# Side-chain swaps in a minibinder against a putative Cyclobacteriaceae endonuclease

The target was a putative endonuclease from Cyclobacteriaceae, possibly one domain of it: MKTFVYILYSEKLNRFYIGLTTLSVEERIENHLKKKYAKLNFTQKADDWKLYLSFEVLNYSQGRQLELFIKRMKSSKFIKSLKEDKVKYESILNKFKSF

The starting design was an 80-residue minibinder: NEKEKQRRLRKQAYSEAKQGYKLIRKVEKGKATKDSVEDLKAYLAISKELRAEIKSKRVRRFLKRFARRLKKAIKLAKKQ

Computed backbone of the complex, before any changes:
Amino acid sequence: MKTFVYILYSEKLNRFYIGLTTLSVEERIENHLKKKYAKLNFTQKADDWKLYLSFEVLNYSQGRQLELFIKRMKSSKFIKSLKEDKVKYESILNKFKSF
Amino acid sequence: NEKEKQRRLRKQAYSEAKQGYKLIRKVEKGKATKDSVEDLKAYLAISKELRAEIKSKRVRRFLKRFARRLKKAIKLAKKQ
């Protein structure tokens, strides 16, 4: 069962959204854009969310820990560096491999 | 298919709750860390997303209880 940590970006808000899914990332994005989660979800504030980056993880526990770590950083600069630096991307992914 | 999707979502819900309740209990014992509030908020967000997608009334009620416990734990963690 594939698990993904995904990061969306909205130019309108200049904001990132970090999520975790065991479904396809594309289906998850579509649900956000259709406002399926509208009452309860920050993503309803914009209609231009696009996939910025994703991680395919080994299992759900790894994905949850990676997602929490990225959220705690509270840093758009850090998120951008994950896309720009493959070594950093792999390092972060491997940090939680043993979970 | 829809049956398989629902099964995966339910498994996800129980996995989230298992991890989230460990954090809730830690906070209830007065052992919140500097990361606890943000971590609890993350569990709360995914619980709401799963509740919107899961058809099982039993699992939706479980997630509603989990969300209530998370909200209480967030308030408690902020005081620590």

The site combined basic target residues (R28, R64, R72, K74) with tyrosines and leucines. The binder's first helix lay along target T22, L23 and Y60, its second ran from R72 and L68 towards Y17 and Y37, and both met R64. All structures and binding outcomes described here were computed rather than measured. Each variant was made from the best design so far, called the incumbent, and compared with it.

## 1. Q12V

After Q12V, the predicted affinity for the target was lower. In the first helix, binder Q12 had hydrogen-bonded to target T22 and Y60 while resting against the tyrosine. Valine's short, nonpolar side chain can form neither bond, which may explain why the variant could not be placed reliably on the target.

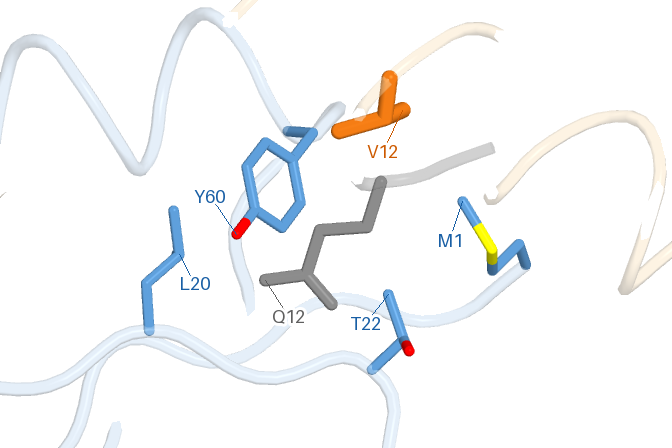
Q12V, with the old side chain gray, the new one orange, and target M1, L20, T22 and Y60 blue. Each close-up shows one of several predicted models, with close polar atoms joined by dashes; the discussion ignores those that don't recur across predictions.

## 2. E16Y

The E16Y variant was expected to bind less tightly than the incumbent. Binder E16, one turn along from Q12, had made a hydrogen bond to target Y60 and a salt bridge with R64. No dependable complex emerged with tyrosine, perhaps because a bulky, neutral ring cannot complement the arginine's charge.

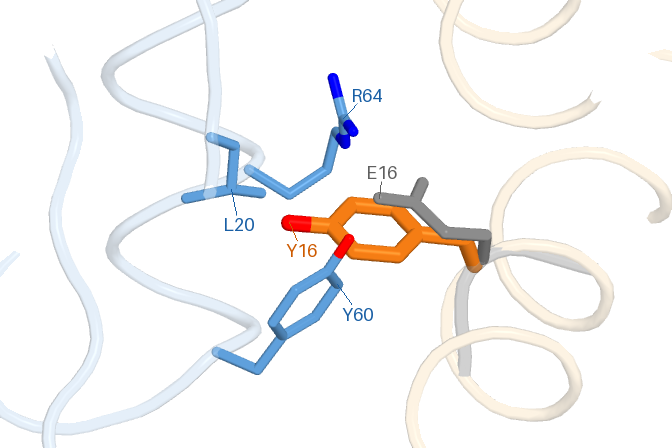
E16Y laid onto the earlier design's pose, beside target L20, Y60 and R64.

## 3. Q12N

There was reason to expect that Q12N made binding weaker. Asparagine kept the amide with which binder Q12 had engaged target T22 and Y60, but on a chain one carbon shorter. The variant's placement was uncertain, although the result, taken with Q12V, suggested a need for both reach and polarity.

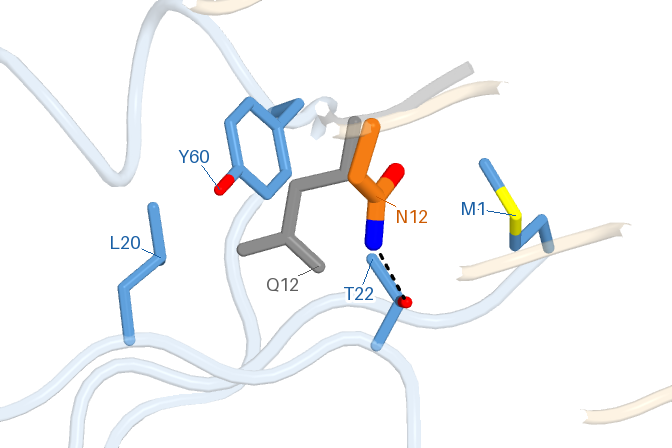
Q12N with target M1, L20, T22 and Y60.

## 4. D35E

After D35E, the computed affinity fell. Binder D35, in the second helix, had lain against target R72. Glutamate preserved the negative charge and added only one carbon, yet no clear binding arrangement was found. The contacts did not explain this loss.

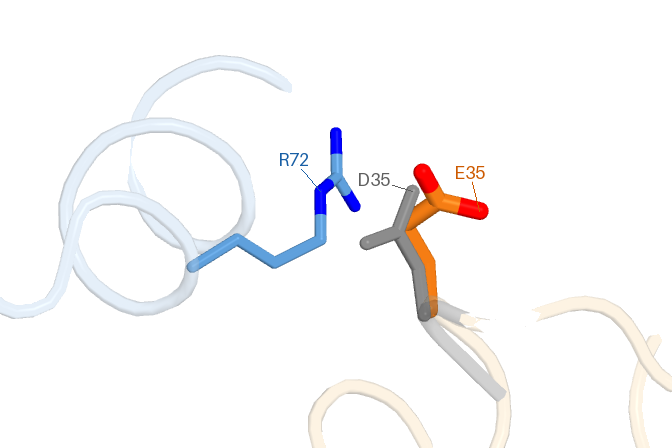
D35E beside target R72.

## 5. E53F

The E53F variant was predicted to hold the target less tightly than the incumbent. Binder E53, in the second helix, had formed a salt bridge with target R28 and a hydrogen bond to Y37. Phenylalanine can supply neither, a plausible reason for the decline, though its own contacts remained unresolved.

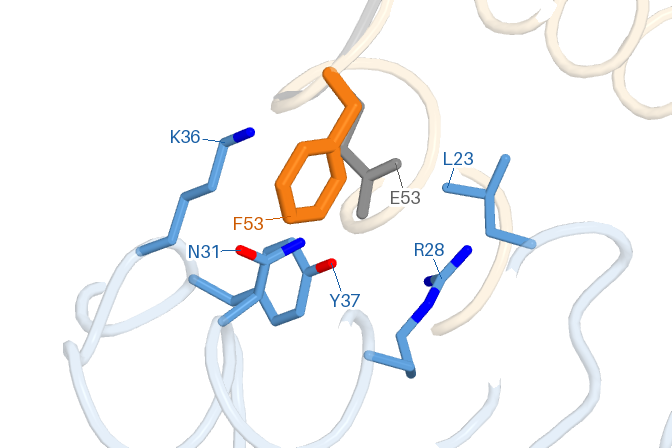
E53F laid onto the earlier design's pose, near target R28, N31, K36 and Y37.

## 6. D35Y/D39W/E53V

Weaker binding was expected from D35Y/D39W/E53V. The swaps removed three acids from the binder's second helix: D35 and D39 had met target R72, the latter through a salt bridge, and E53 had paired with R28. The variant had no trustworthy placement. Lost charge complementarity was a likely cause, and the starting design remained the incumbent.

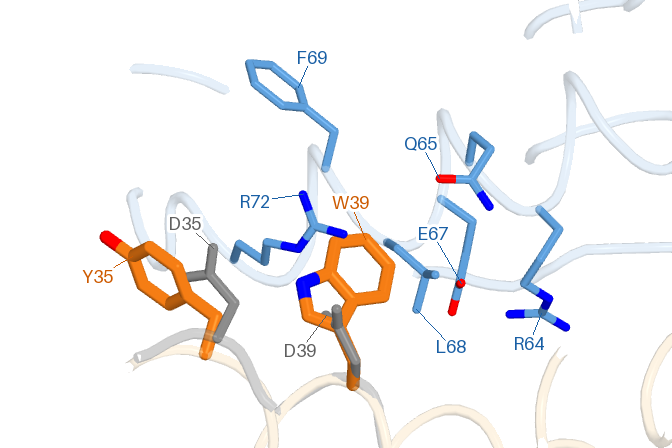
D39W and D35Y laid onto the earlier design's pose, near target Q65, L68, F69 and R72.

## 7. I46T

After I46T, the predicted affinity was far higher. Binder I46, in the second helix, had only grazed target L20 and R64, whereas threonine hydrogen-bonded to R64. Threonine keeps isoleucine's branching but is smaller and bears a hydroxyl, which probably suited the charged neighbour better.

Elsewhere, binder Q12 settled against target T22, while E16 lost its close packing with target Y60 but kept the hydrogen bond. I46T was carried forward.

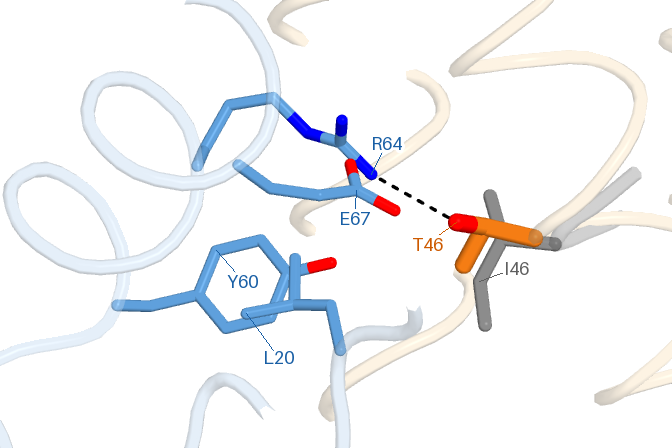
I46T with target L20, Y60, R64 and E67.

## 8. E16T/T46D/E49S

The E16T/T46D/E49S variant was expected to bind far less tightly than the new incumbent. Binder E16 and T46 had been the polar partners of target R64, and E49, in the second helix, had hydrogen-bonded to target Y17. No convincing complex was obtained. Shortening both glutamates may have put their partners out of reach, but the effect of aspartate at 46 could not be separated.

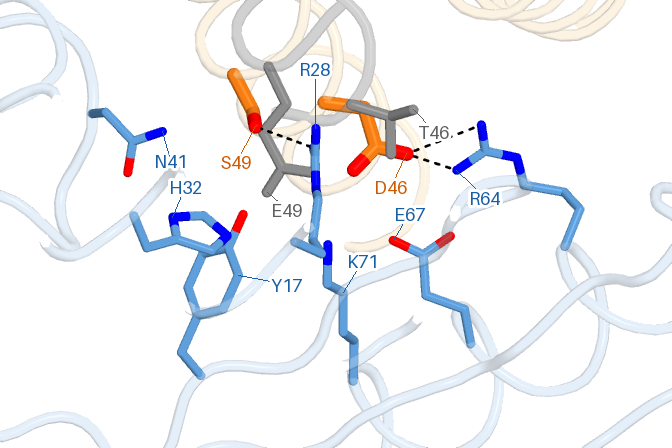
E49S and T46D near target Y17, R28, N41, R64 and E67.

## 9. Q19N/D35E/Y43N

There was reason to expect much weaker binding from Q19N/D35E/Y43N. Binder Q19 and Y43, one on each helix, had both leaned on target R64, and the shorter asparagines made only glancing contact with the target. E35 still met target R72, but binder E38 lost its salt bridge and packing with target K74. Reduced enclosure of R64 plausibly contributed.

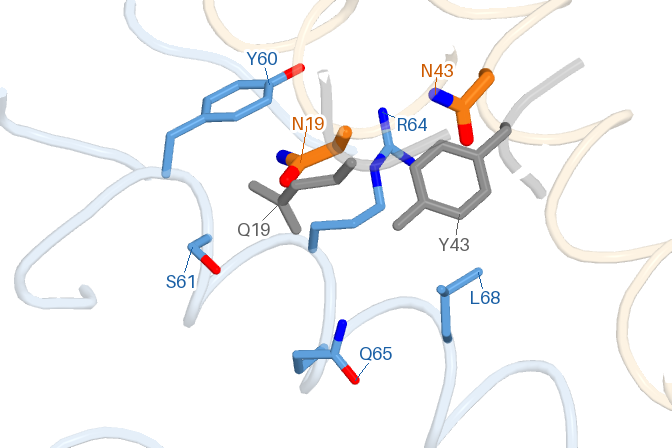
Q19N and Y43N near target Y60, S61, R64 and L68.

## 10. L9W/E16D/A45I

After L9W/E16D/A45I, the modelled affinity was lower. In the binder's first helix, W9 kept leucine's contact with target L23, and D16 still bonded to Y60 and R64. In the second, position 45 exchanged a marginal contact with target K71 for one with Y17. Salt bridges to target R72 and K36 appeared while that to K74 vanished, so the contacts offered no clear explanation.

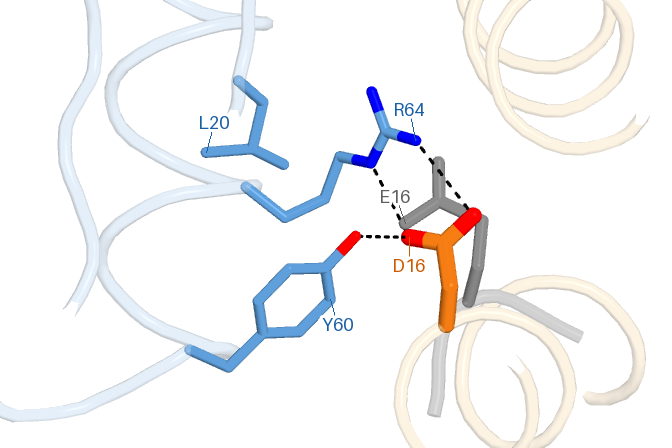
E16D with target L20, Y60 and R64.

## 11. E16I/K48E/E49D

The E16I/K48E/E49D variant was predicted to bind much more loosely than the incumbent. Isoleucine could not reproduce the bonds from binder E16 to target Y60 and R64. The other swaps reversed a charge beside target L40 and shortened the acid that had reached Y17. With the binding geometry undetermined, any of the three could have contributed.

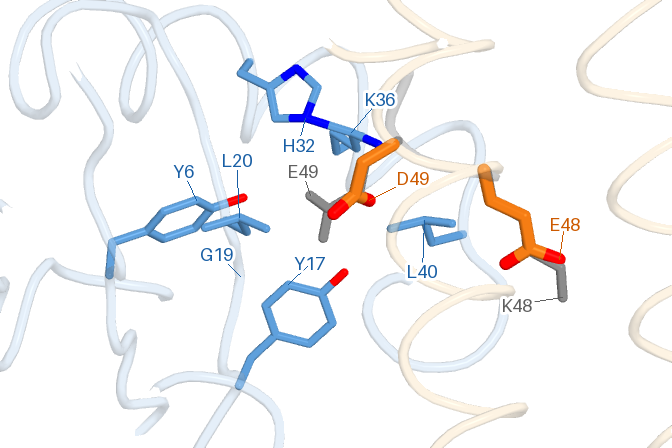
E49D and K48E laid onto the earlier design's pose, near target Y17, H32, K36 and L40.

## 12. K5R/Q19F/A52S

Binding was expected to be about the same with K5R/Q19F/A52S. Binder R5, in the first helix, retained lysine's charge and its contact with target L23. F19 lay against target Y60 and S61 instead of R64, and S52 merely brushed target A38. The swaps may have traded contacts of similar value, and none was retained.

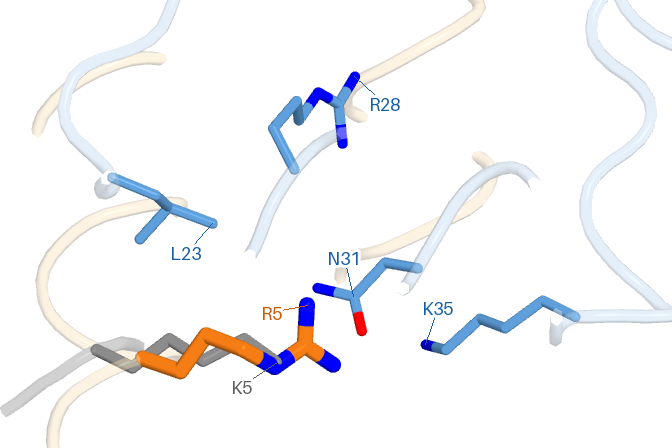
K5R with target L23, R28, N31 and K35.

## 13. K5R/Q12D/E49L

After K5R/Q12D/E49L, the predicted affinity was far lower. Binder Q12 had hydrogen-bonded to the backbone of target L20 and T22 and to the side chains of T22 and Y60. Aspartate is shorter and lacks glutamine's donor group, so it probably disrupted this network. Leucine at 49 also gave up the bond to target Y17, but without a reliable complex or separate swaps, the cause stayed uncertain.

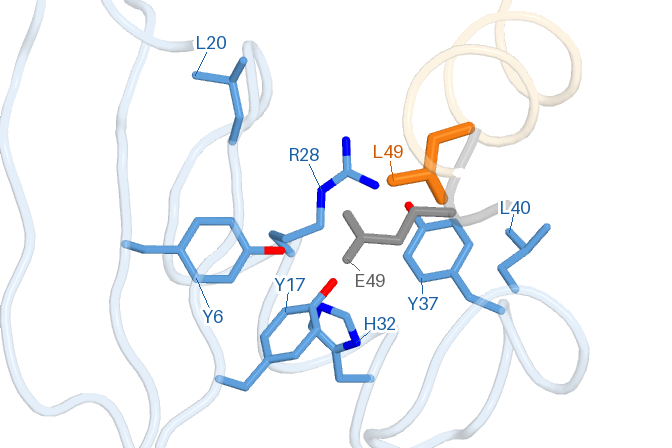
E49L near target Y17, R28, H32 and Y37.

## 14. E49D

The E49D variant was expected to bind less tightly than the incumbent. Binder D49 kept the hydrogen bond to target Y17 and added one to N41, while binder E16 regained its packing with target Y60. These gains did not account for the result. Possibly the shorter acid paid more to shed water than its bonds returned.

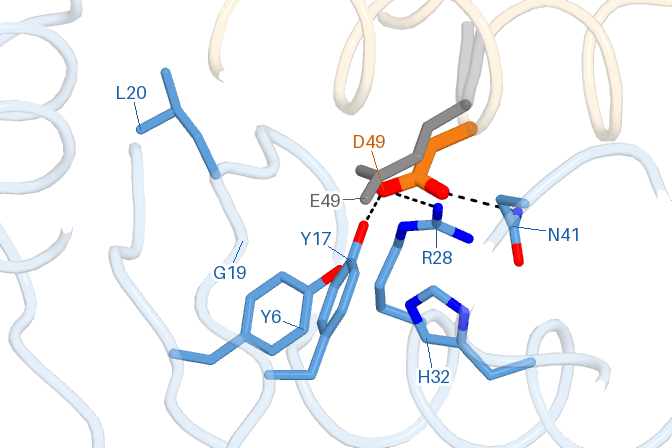
E49D near target Y17, R28, H32 and N41.

## 15. L50F

There was reason to expect that L50F made binding far weaker. Binder L50, in the second helix, had made no consistent contact with the target, and phenylalanine scarcely reached target Y60. The losses appeared in the first helix, despite some new contacts there: L9 left target L23, Q12 lost its hydrogen bond to Y60, and S15 no longer rested against that ring. The larger side chain may have altered how the helices sat together.

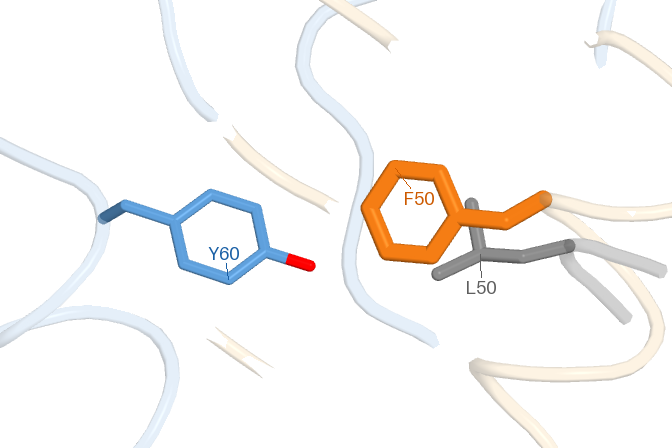
L50F beside target Y60.

## 16. K5N/A45S/E49L

After K5N/A45S/E49L, the predicted affinity was higher. Binder N5 stayed against target L23 and hydrogen-bonded to E27, while S45 only skimmed Y17 and N41. L49 exchanged glutamate's bond to target Y17 for packing against H32, Y37 and N41, a partly aromatic surface that plausibly suited leucine. Binder R8 also gained packing and a backbone hydrogen bond with target T22, and E16 again lay against Y60.

No single swap could be credited, although the result suggested that E49L alone had not caused the loss in variant 13. All three swaps joined I46T in the incumbent.

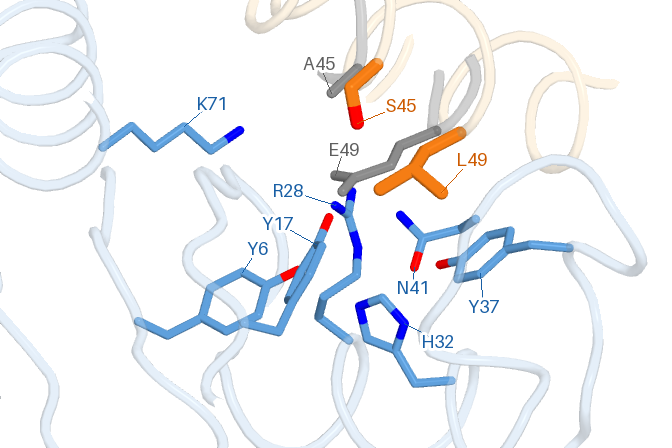
E49L and A45S near target Y17, H32, Y37, N41 and K71.

## 17. Q19R/S47A/L49G

The Q19R/S47A/L49G variant was predicted to bind far less tightly than this incumbent. Glycine removed the side chain that had met target H32, Y37 and N41, and it also tends to destabilise helices. Arginine put a positive charge where binder Q19 had touched target R64, whereas S47 had had no regular target partner. Lost packing and repulsion were both plausible, but the complex was too uncertain to distinguish them.

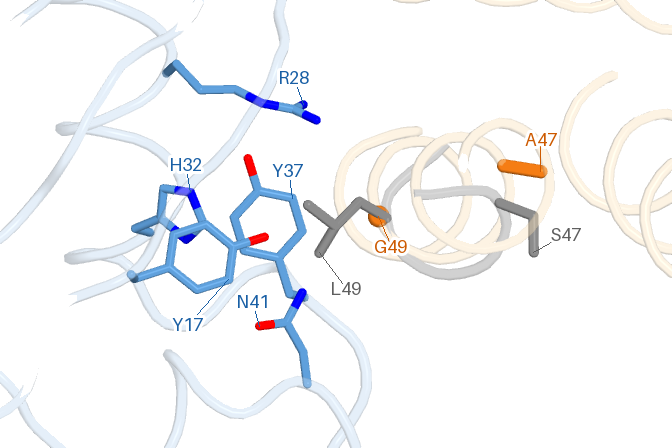
L49G and S47A near target Y17, H32, Y37 and N41.

## 18. D35Y

D35Y was expected to leave binding about as strong as before. Tyrosine lay against target R72 as aspartate had, and binder Q12 gained a hydrogen bond to the backbone of target T22. A negative charge at 35 therefore seemed dispensable in this design. The swap was not kept.

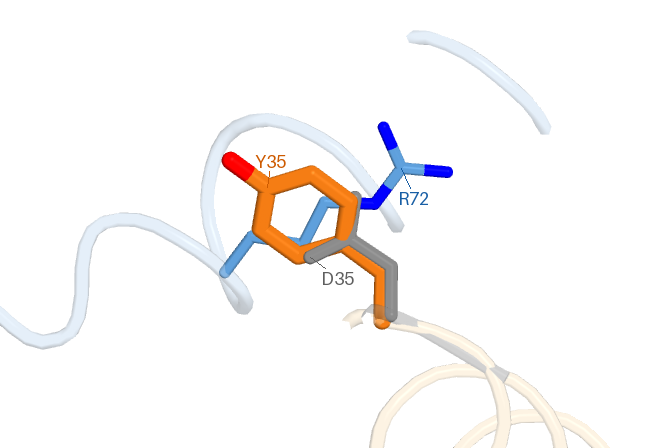
D35Y beside target R72.

## 19. S15I

After S15I, the computed affinity was lower. Isoleucine maintained this first-helix position's contact with target Y60, but binder R8 lost its hold on target T22, and Q12 lost its bond to the backbone of target L20. The bulkier, branched side chain may have nudged the helix away from that strand and the adjoining loop.

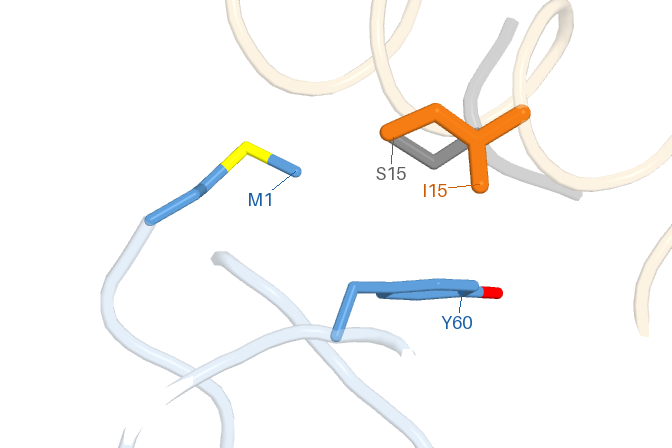
S15I with target M1 and Y60.

## What the target wants from a binder

The best design, K5N/A45S/I46T/E49L, came from variant 16. It had a confidently modelled interface and was predicted to bind far better than the start.

Its sequence was: NEKENQRRLRKQAYSEAKQGYKLIRKVEKGKATKDSVEDLKAYLSTSKLLRAEIKSKRVRRFLKRFARRLKKAIKLAKKQ

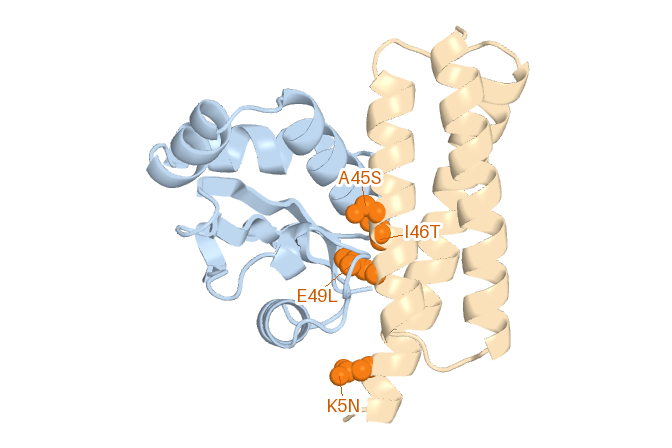
The final complex, with the target pale blue, the binder pale orange and the side chains that differ from the start as orange spheres.

On the binder's first helix, the predictions favored glutamine at 12 to bond with target L20, T22 and Y60, a small serine at 15 beside Y60, and glutamate at 16 to link Y60 and R64. On the second, they favored threonine at 46 as a hydrogen-bond partner for target R64, the only gain traced to a single swap. Binder Q19 and Y43 flanked the same arginine, while the acids E38, D39 and E53 paired with target K74, R72 and R28, respectively. Leucine at 49, against target H32 and Y37, was favored in combination with N5 and S45.

The predictions argued against shortening binder Q12, replacing E16 or E53 with aromatic residues, and adding bulk at 15 or 50, even though L50 had no lasting contact with the target. Aspartate at 49 was also disfavored, as were combinations containing serine or glycine there. Position 35 tolerated tyrosine, although glutamate had fared worse there in the starting design.